Changing a helical minibinder against a Knr4/Smi1-like protein

The target is a Knr4/Smi1-like domain-containing protein from a Verrucomicrobiota bacterium, and the sequence used may be just one domain of it. The site spans a helical stretch with neighbouring strands and loops, and mixes aromatic, aliphatic and charged side chains.

Target sequence: MTNIGKDYIFIKKETIYMTLTDIFKKLKQKENFTFGEPQNDQQIRDLENELKVVFPESYKEFLSKYGYASWFGGSIYGVSKNPYYDLLRKNKLMREEKVPLDFNPLPKDAFLIKDYGDAYFLLYGMNSTRAGQVGMFLSESGYQEEQSWGSFEEFLEDYYC

The binder has 63 residues and two helices, and begins without a reliably predicted position on the target.

Starting binder: SIREIYVIIMGILEEISQSIIDELKKKIDDDDEDQKKLEELADAFDLFAFRVKEIFNRLLKKE

Predicted complex (target, then binder):
């Protein structure tokens, strides 16, 4: 259940992106929707300090409302007592683990918000030249970027909705 | 093809790992020792998946 292998042809009709609220109205309808504990501003700032990234506002909103979220067919890392969805744990593994990540050290201005199968999804901090973008990188291709989105919302809408 | 097998295997591994961890989390309490063991298991699954990826990446590069 992934969008891996989608598409040589992408037809985008939207000229107005859905808000995070609208996106999660759809995602909440998916089977097994689960979320964690909402994060306050200080908790979010602590995460930014730990990862050394300034989060996009929509990702902060996501953390403040859900902590993390998962559903049938997807999930977005955040703050979770379930280690499989915990943002800091997943980023620590990717940044500091030499064996699993052959050549792709995590860019210092981005962080991992999801990985599944062969795909790794990075969100670029607001301090990046790619501020707010999401990139999908495939380990099969040596962690080459295969697709990108202009924002967290755009990624969620296109990939999960 | 080897590529098609790789995609299938990685999908299966991810689904199994997620399912096991999710189900175990439901059954353990918030005891620090149990939570730490769950994290160790998640780490083991992640490392296993990475080694499988490494093997297939080598196979995909061979002629």
């Amino acid at each position: 259940m992934t969008n891996i292998g989608k598409d040589y042809i992408f037809i985008k009709k939207e000229t107005i992106y859905m808000t995070l609220t609208d996106i999660f109205k759809k995602l909440k309808q998916k089977e097994n929707f689960t979320f964690g504990e909402p994060q306050n501003d200080q908790q979010i700032r602590d995460l930014e300090n730990e990862l050394k990234v300034v989060f996009p506002e929509s990702y902060k909103e996501f953390l403040s409302k859900y902590g993390y979220a998962s559903w049938f067919g997807g999930s977005i890392y955040g703050v979770s007592k379930n280690p499989y969805y915990d943002l800091l744990r997943k980023n620590k593994l990717m940044r500091e683990e030499k064996v699993p990540l052959d050549f792709n050290p995590l860019p210092k201005d981005a962080f991992l918000i999801k990985d599944y199968g062969d795909a790794y999804f990075l969100l670029y901090g607001m301090n990046s030249t790619r501020a707010g973008q999401v990139g999908m990188f495939l380990s099969e291709s040596g962690y080459q970027e295969e697709q990108s989105w202009g924002s967290f919302e755009e990624f969620l809408e296109d990939y999960y909705c | 093809s080897i590529r098609e097998i790789y995609v299938i295997i990685m999908g299966i591994l991810e689904e199994i790992s997620q399912s096991i961890i999710d189900e175990l989390k439901k059954k353990i309490d918030d005891d620090d020792e149990d939570q730490k063991k769950l994290e160790e298991l998640a780490d083991a699954f992640d490392l296993f998946a990475f080694r499988v990826k490494e093997i297939f990446n080598r196979l995909l590069k061979k002629e």

All structures and effects here come from prediction, and real binding may differ. Every change is in the binder, and each mutant is compared with the parent, the best design up to that point.

Mutant 1. Changing tyrosine 6 to arginine and glutamate 14 to phenylalanine, both in helix 1, is predicted to weaken binding. Neither parent nor mutant settles into a dependable pose, so contacts cannot explain the difference.

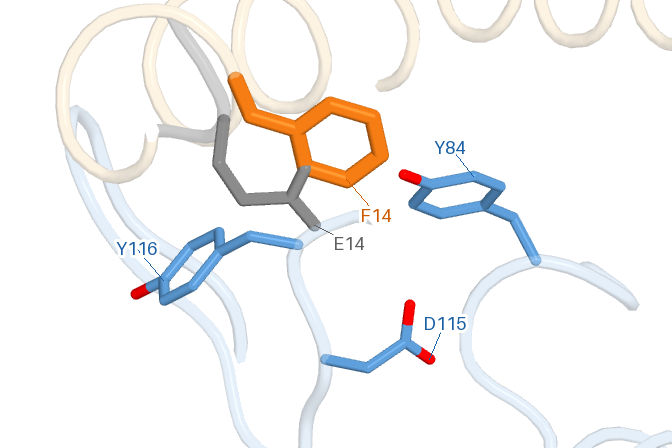
Glutamate 14 to phenylalanine near target Tyr84, Asp115 and Tyr116, with the old binder laid onto the new pose; the old side chain is gray, the new one orange and target residues blue. Throughout, dashed lines are the polar contacts of just the one model drawn; the text counts only contacts that most of the models share.

Mutant 2. With glutamine 18 to glutamate and lysine 25 to histidine, in helix 1, the predicted effect is strongly positive. A defined pose appears. Glu18 lies against target Tyr84 and Tyr85 and hydrogen bonds to Tyr85, while His25 rests on target Lys81 and Asn82. A carboxylate is a good acceptor for a tyrosine hydroxyl, and removing Lys25 may relieve repulsion from Lys81, though neither change is tested alone. This mutant becomes the parent.

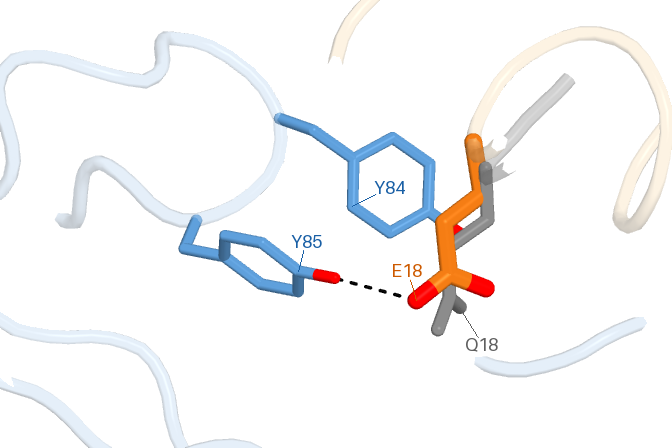
Glutamine 18 to glutamate, with target Tyr84 and Tyr85.

Mutant 3. Histidine 25 to tyrosine in helix 1, together with leucine 47 to aspartate in helix 2, ranks far lower. Tyr25 keeps the histidine's neighbours, but Asp47 gives up the leucine's contact with target Leu93. Nearby, binder Phe50 loses target Met94 and picks up Lys98. Putting a short, charged side chain at a hydrophobic contact is the likelier cause. The parent stays.

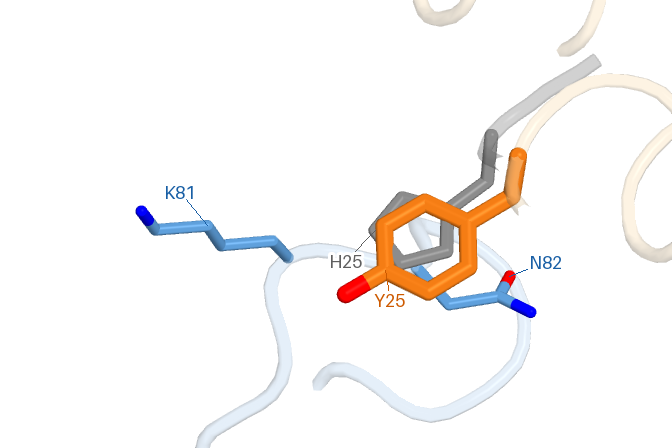
Histidine 25 to tyrosine, with target Lys81 and Asn82.

Mutant 4. The helix 1 pair tyrosine 6 to lysine and aspartate 22 to serine is predicted to strengthen binding. Tyr6 hydrogen bonds to target Asp118 and Ser139; Lys6 instead forms salt bridges with Asp118 and Glu140, a plausible gain on this acidic patch. Ser22 preserves the hydrogen bond to target Asn82. Binder Asn57 and Leu60 also reach Glu140, although binder Glu14 and Lys61 lose polar contacts. Both changes carry forward.

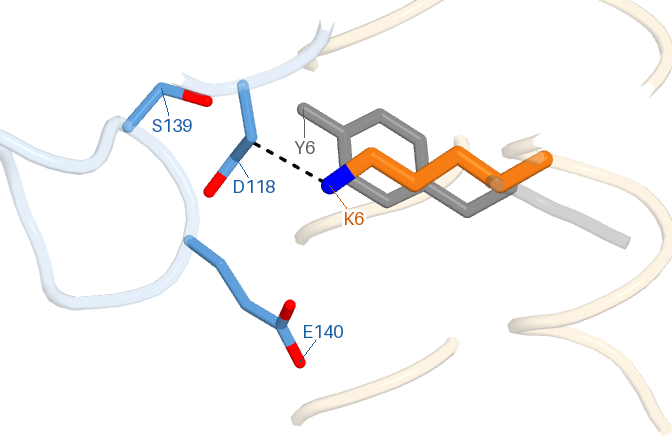
Tyrosine 6 to lysine, with target Asp118, Ser139 and Glu140.

Mutant 5. Glycine 11 to lysine in helix 1 and glutamate 54 to serine in helix 2 give a large negative predicted effect. The binder no longer has a well-defined position. In the parent, Gly11 makes no lasting contact and Glu54 only grazes target Pro100, so the contacts offer little explanation. The pair is dropped.

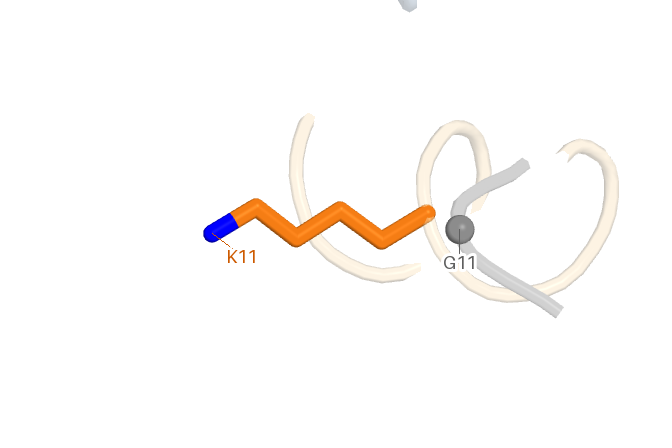
Glycine 11 to lysine, with the mutant laid onto the parent's pose and no target residue close enough to draw.

Mutant 6. Changing glutamate 18 to aspartate in helix 1 and asparagine 57 to serine in helix 2 is predicted to weaken binding greatly. Again the pose becomes uncertain. Both side chains are shorter, which may strain the hydrogen bonds that Glu18 makes to target Tyr85 and Asn57 makes to target Ser139. Their shares of the loss cannot be separated, and neither is kept.

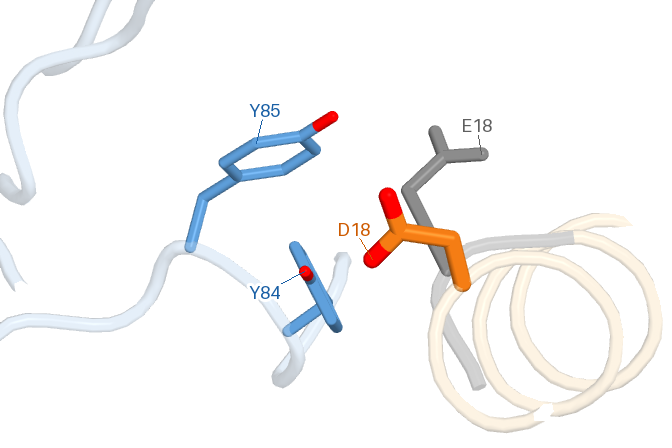
Glutamate 18 to aspartate near target Tyr84 and Tyr85, with the mutant laid onto the parent's pose.

Mutant 7. Serine 17 to valine and histidine 25 to glutamate in helix 1, plus aspartate 43 to valine in helix 2, rank much lower. Val17 sits more fully against target Tyr84, and Glu25 hydrogen bonds to target Asn82 but leaves Lys81. Val43 cannot reproduce the salt bridge from Asp43 to target Arg89. Losing that charge pair may outweigh the new contacts. The parent is retained.

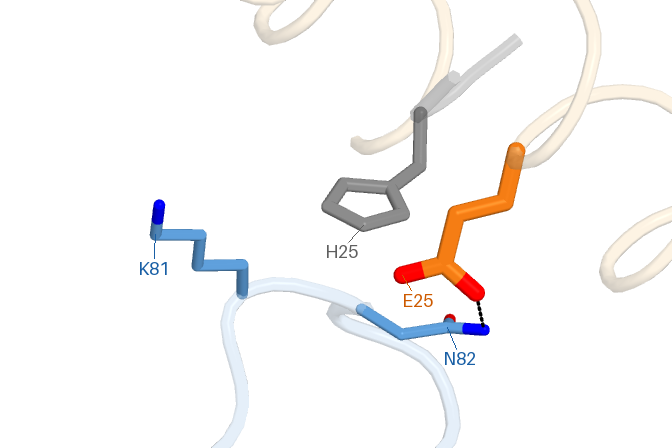
Histidine 25 to glutamate, with target Lys81 and Asn82.

Mutant 8. For lysine 6 to glutamate in helix 1, with lysine 53 to glutamine and leucine 60 to histidine in helix 2, the predicted effect is strongly negative. Glu6 loses the salt bridges to target Asp118 and Glu140, which probably now repel it. Gln53 touches target Gly117 and Asp118 without the lysine's hydrogen bonds to the Gly117 backbone and Tyr120, and His60 leaves Glu140. The pose shifts, and binder Arg3 also loses its salt bridge to Glu140. None of these changes is kept.

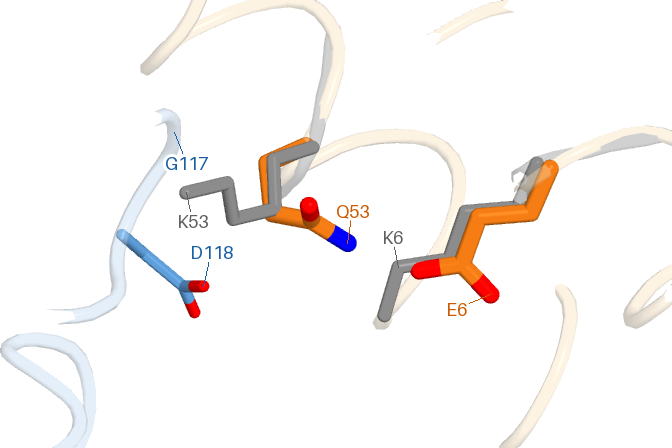
Lysine 53 to glutamine and lysine 6 to glutamate, with target Gly117 and Asp118 and the old binder laid onto the new pose.

Mutant 9. Glycine 11 to lysine and glutamate 14 to aspartate in helix 1, with lysine 53 to glutamate in helix 2, rank higher. Lys11 now leans on target Tyr116, so the lysine also present in mutant 5 is acceptable in this setting. Asp14 retains the Tyr116 contact and the hydrogen bond to the target's Gly117 backbone. Glu53 gives up its own bond to that backbone but hydrogen bonds to target Tyr120, Ser139 and Tyr143, a hydroxyl cluster well suited to a carboxylate. Binder Glu15 also gains a hydrogen bond to Tyr116. These gains apparently outweigh having Asp14 near target Asp115, Glu53 near target Asp118, and Lys6 no longer paired with target Glu140. This is the new parent.

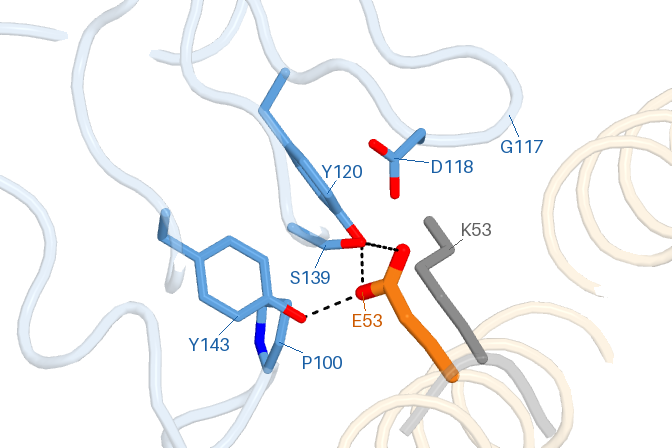
Lysine 53 to glutamate, with target residues including Asp118, Tyr120, Ser139 and Tyr143.

Mutant 10. Methionine 10 to leucine in helix 1 and phenylalanine 50 to isoleucine in helix 2 leave predicted binding about level. Leu10 adds target Asp118 to the Gly117 contact. Ile50 keeps target Val99 and Pro100 but misses Lys90, Met94 and Tyr120, which the larger ring reaches. Binder Lys6 loses its salt bridge to Asp118, while Glu53 escapes that residue's like charge. Gains and losses may cancel, and the parent stays.

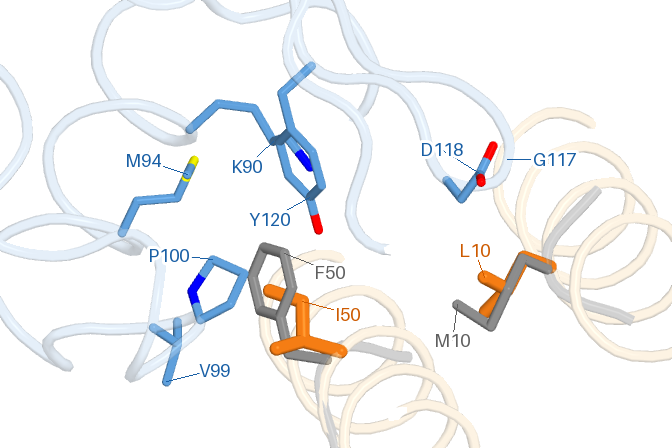
Phenylalanine 50 to isoleucine and methionine 10 to leucine, with target residues including Met94, Val99, Pro100, Gly117 and Asp118.

Mutant 11. Changing aspartate 30 to threonine in the loop and alanine 42 to arginine in helix 2 is predicted to weaken binding sharply. The binder adopts a different pose, in which Arg42 hydrogen bonds to target Tyr85. Thr30 loses only a faint contact with target Lys81. Ala42 nestles against target Pro83 and Arg89, where a long, positive side chain would probably be both crowded and repelled. Both changes are discarded.

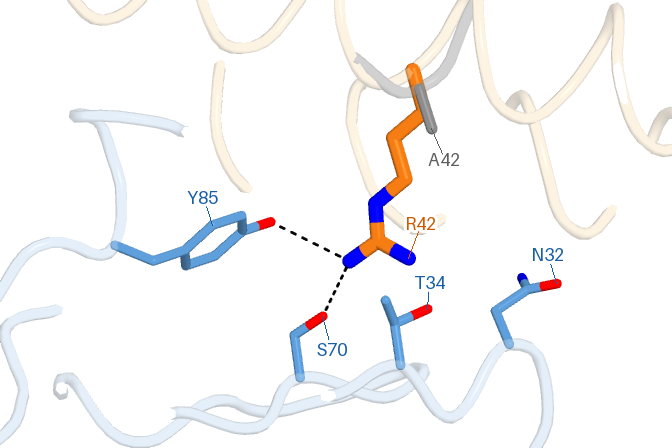
Alanine 42 to arginine, with target Asn32, Thr34, Ser70 and Tyr85 and the old binder laid onto the new pose.

Mutant 12. Glutamine 35 to glycine and aspartate 46 to serine, both in helix 2, rank far below the parent. No trustworthy pose remains. Serine cannot replace the salt bridges from Asp46 to target Arg89 and Lys90. Glycine removes the side chain that hydrogen bonds to the target's Lys81 backbone, and may loosen the helix. Either could contribute, and neither is kept.

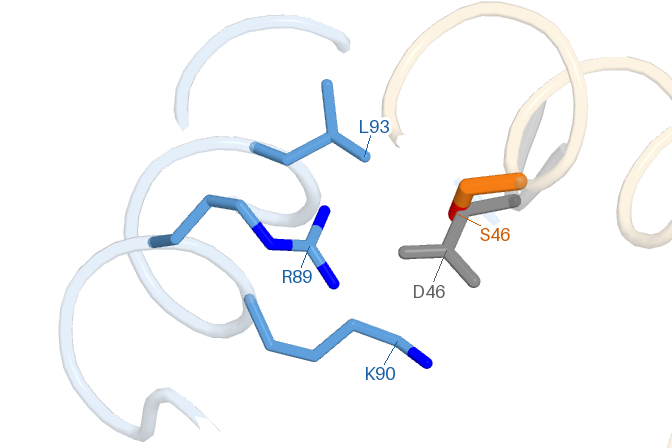
Aspartate 46 to serine near target Arg89, Lys90 and Leu93, with the mutant laid onto the parent's pose.

Mutant 13. The predicted effect of glutamine 35 to glutamate and alanine 42 to isoleucine, in helix 2, is negative. Glu35 loses the hydrogen bond to the target's Lys81 backbone, as expected when an amide donor becomes a carboxylate. Ile42 adds target Tyr84 to its neighbours, but binder Ser17, Glu39 and Asp43 lose contact with target Tyr84, Pro83 and Leu93, respectively. The extra bulk may wedge the surfaces apart. The parent stands.

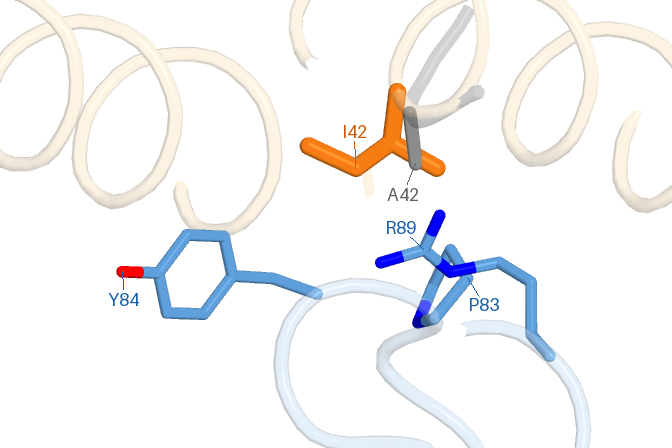
Alanine 42 to isoleucine, with target Pro83, Tyr84 and Arg89.

Mutant 14. Glutamate 18 to tyrosine with serine 22 to glycine, in helix 1, is predicted to weaken binding substantially. Tyr18 still lies against target Tyr84 and Tyr85 but lacks the hydrogen bond to Tyr85, and Gly22 cannot make the serine's bond to target Asn82. A new salt bridge from binder Asp30 to target Lys81 does not appear to compensate. The mutant is set aside.

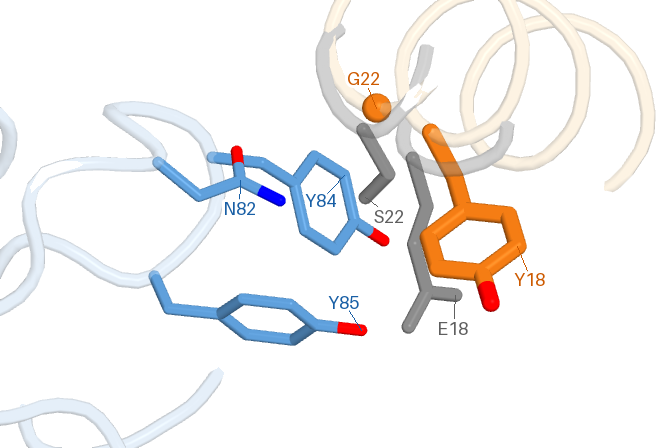
Glutamate 18 to tyrosine and serine 22 to glycine, with target Asn82, Tyr84 and Tyr85.

Mutant 15. With leucine 38 to methionine and leucine 47 to serine, in helix 2, the design ranks lower. Met38 maintains the contact with target Pro83. Leu47 spans target Leu93, Glu97 and Val99, whereas Ser47 only brushes Leu93, so lost hydrophobic cover is a likely cause. Binder Asp14 also trades its hydrogen bond to target Gly117 for one to Tyr84. The parent is unchanged.

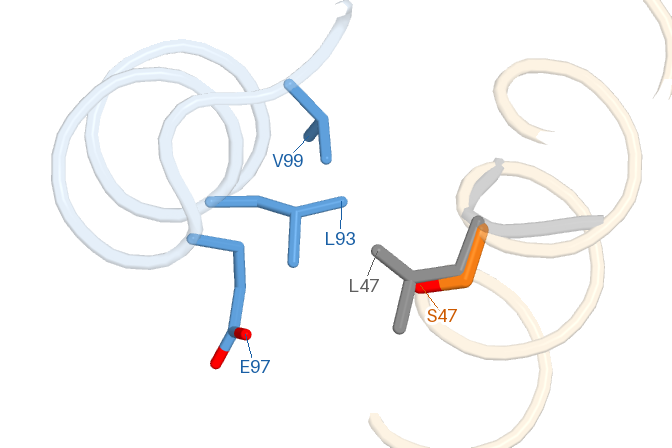
Leucine 47 to serine, with target Leu93, Glu97 and Val99.

Mutant 16. Glutamate 18 to aspartate in helix 1, with leucine 47 to arginine and glutamate 54 to tryptophan in helix 2, has a negative predicted effect. Asp18 still hydrogen bonds to target Tyr85, so aspartate can reach it, but rests only against Tyr84. Arg47 forms a salt bridge with target Glu97 while abandoning Leu93 and Val99. Trp54 extends the glutamate's faint contact with target Leu101 and reaches Asp102. The additions seem not to repay the lost packing, and the changes are not kept.

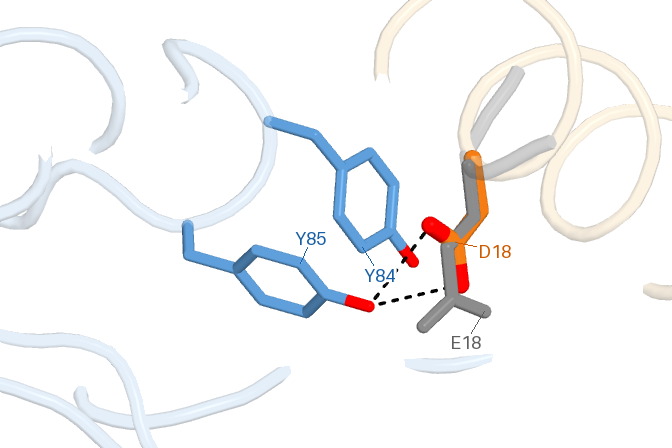
Glutamate 18 to aspartate, with target Tyr84 and Tyr85.

The best design overall is mutant 9, which ranks far higher than the start and has a confidently predicted interface. It carries Lys6, Lys11, Asp14, Glu18, Ser22, His25 and Glu53.

Final binder: SIREIKVIIMKILDEISESIISELHKKIDDDDEDQKKLEELADAFDLFAFRVEEIFNRLLKKE

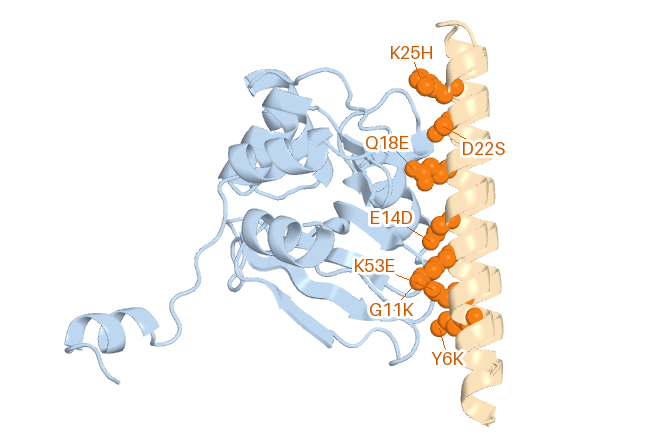
The final complex, with the target pale blue, the binder pale orange and side chains that differ from the start as orange spheres.

Because changes always come in groups, what this target wants from any single position is an inference. On binder helix 1, the predictions favor positive side chains at 3 and 6 facing target Glu140 and Asp118, and Lys11, Asp14 and Glu15 around target Tyr116. They also favor glutamate at 18 against target Tyr84 and Tyr85, a small hydrogen bonding residue at 22 for Asn82, and histidine at 25 beside Lys81.

On binder helix 2, they favor an amide at 35 for the target's Lys81 backbone, alanine at 42 against Pro83, and acids at 43 and 46 for Arg89 and Lys90. Leucine suits position 47, over target Leu93 and Val99, and glutamate suits 53, among Tyr120, Ser139 and Tyr143. Position 50 carries a hydrophobic side chain, with isoleucine tolerated alongside Leu10. The predictions argue against an acid at 6, bulk at 42, neutral residues at 43 or 46, polar or charged residues at 47, and giving up the hydrogen bonds at 18, 22 and 35.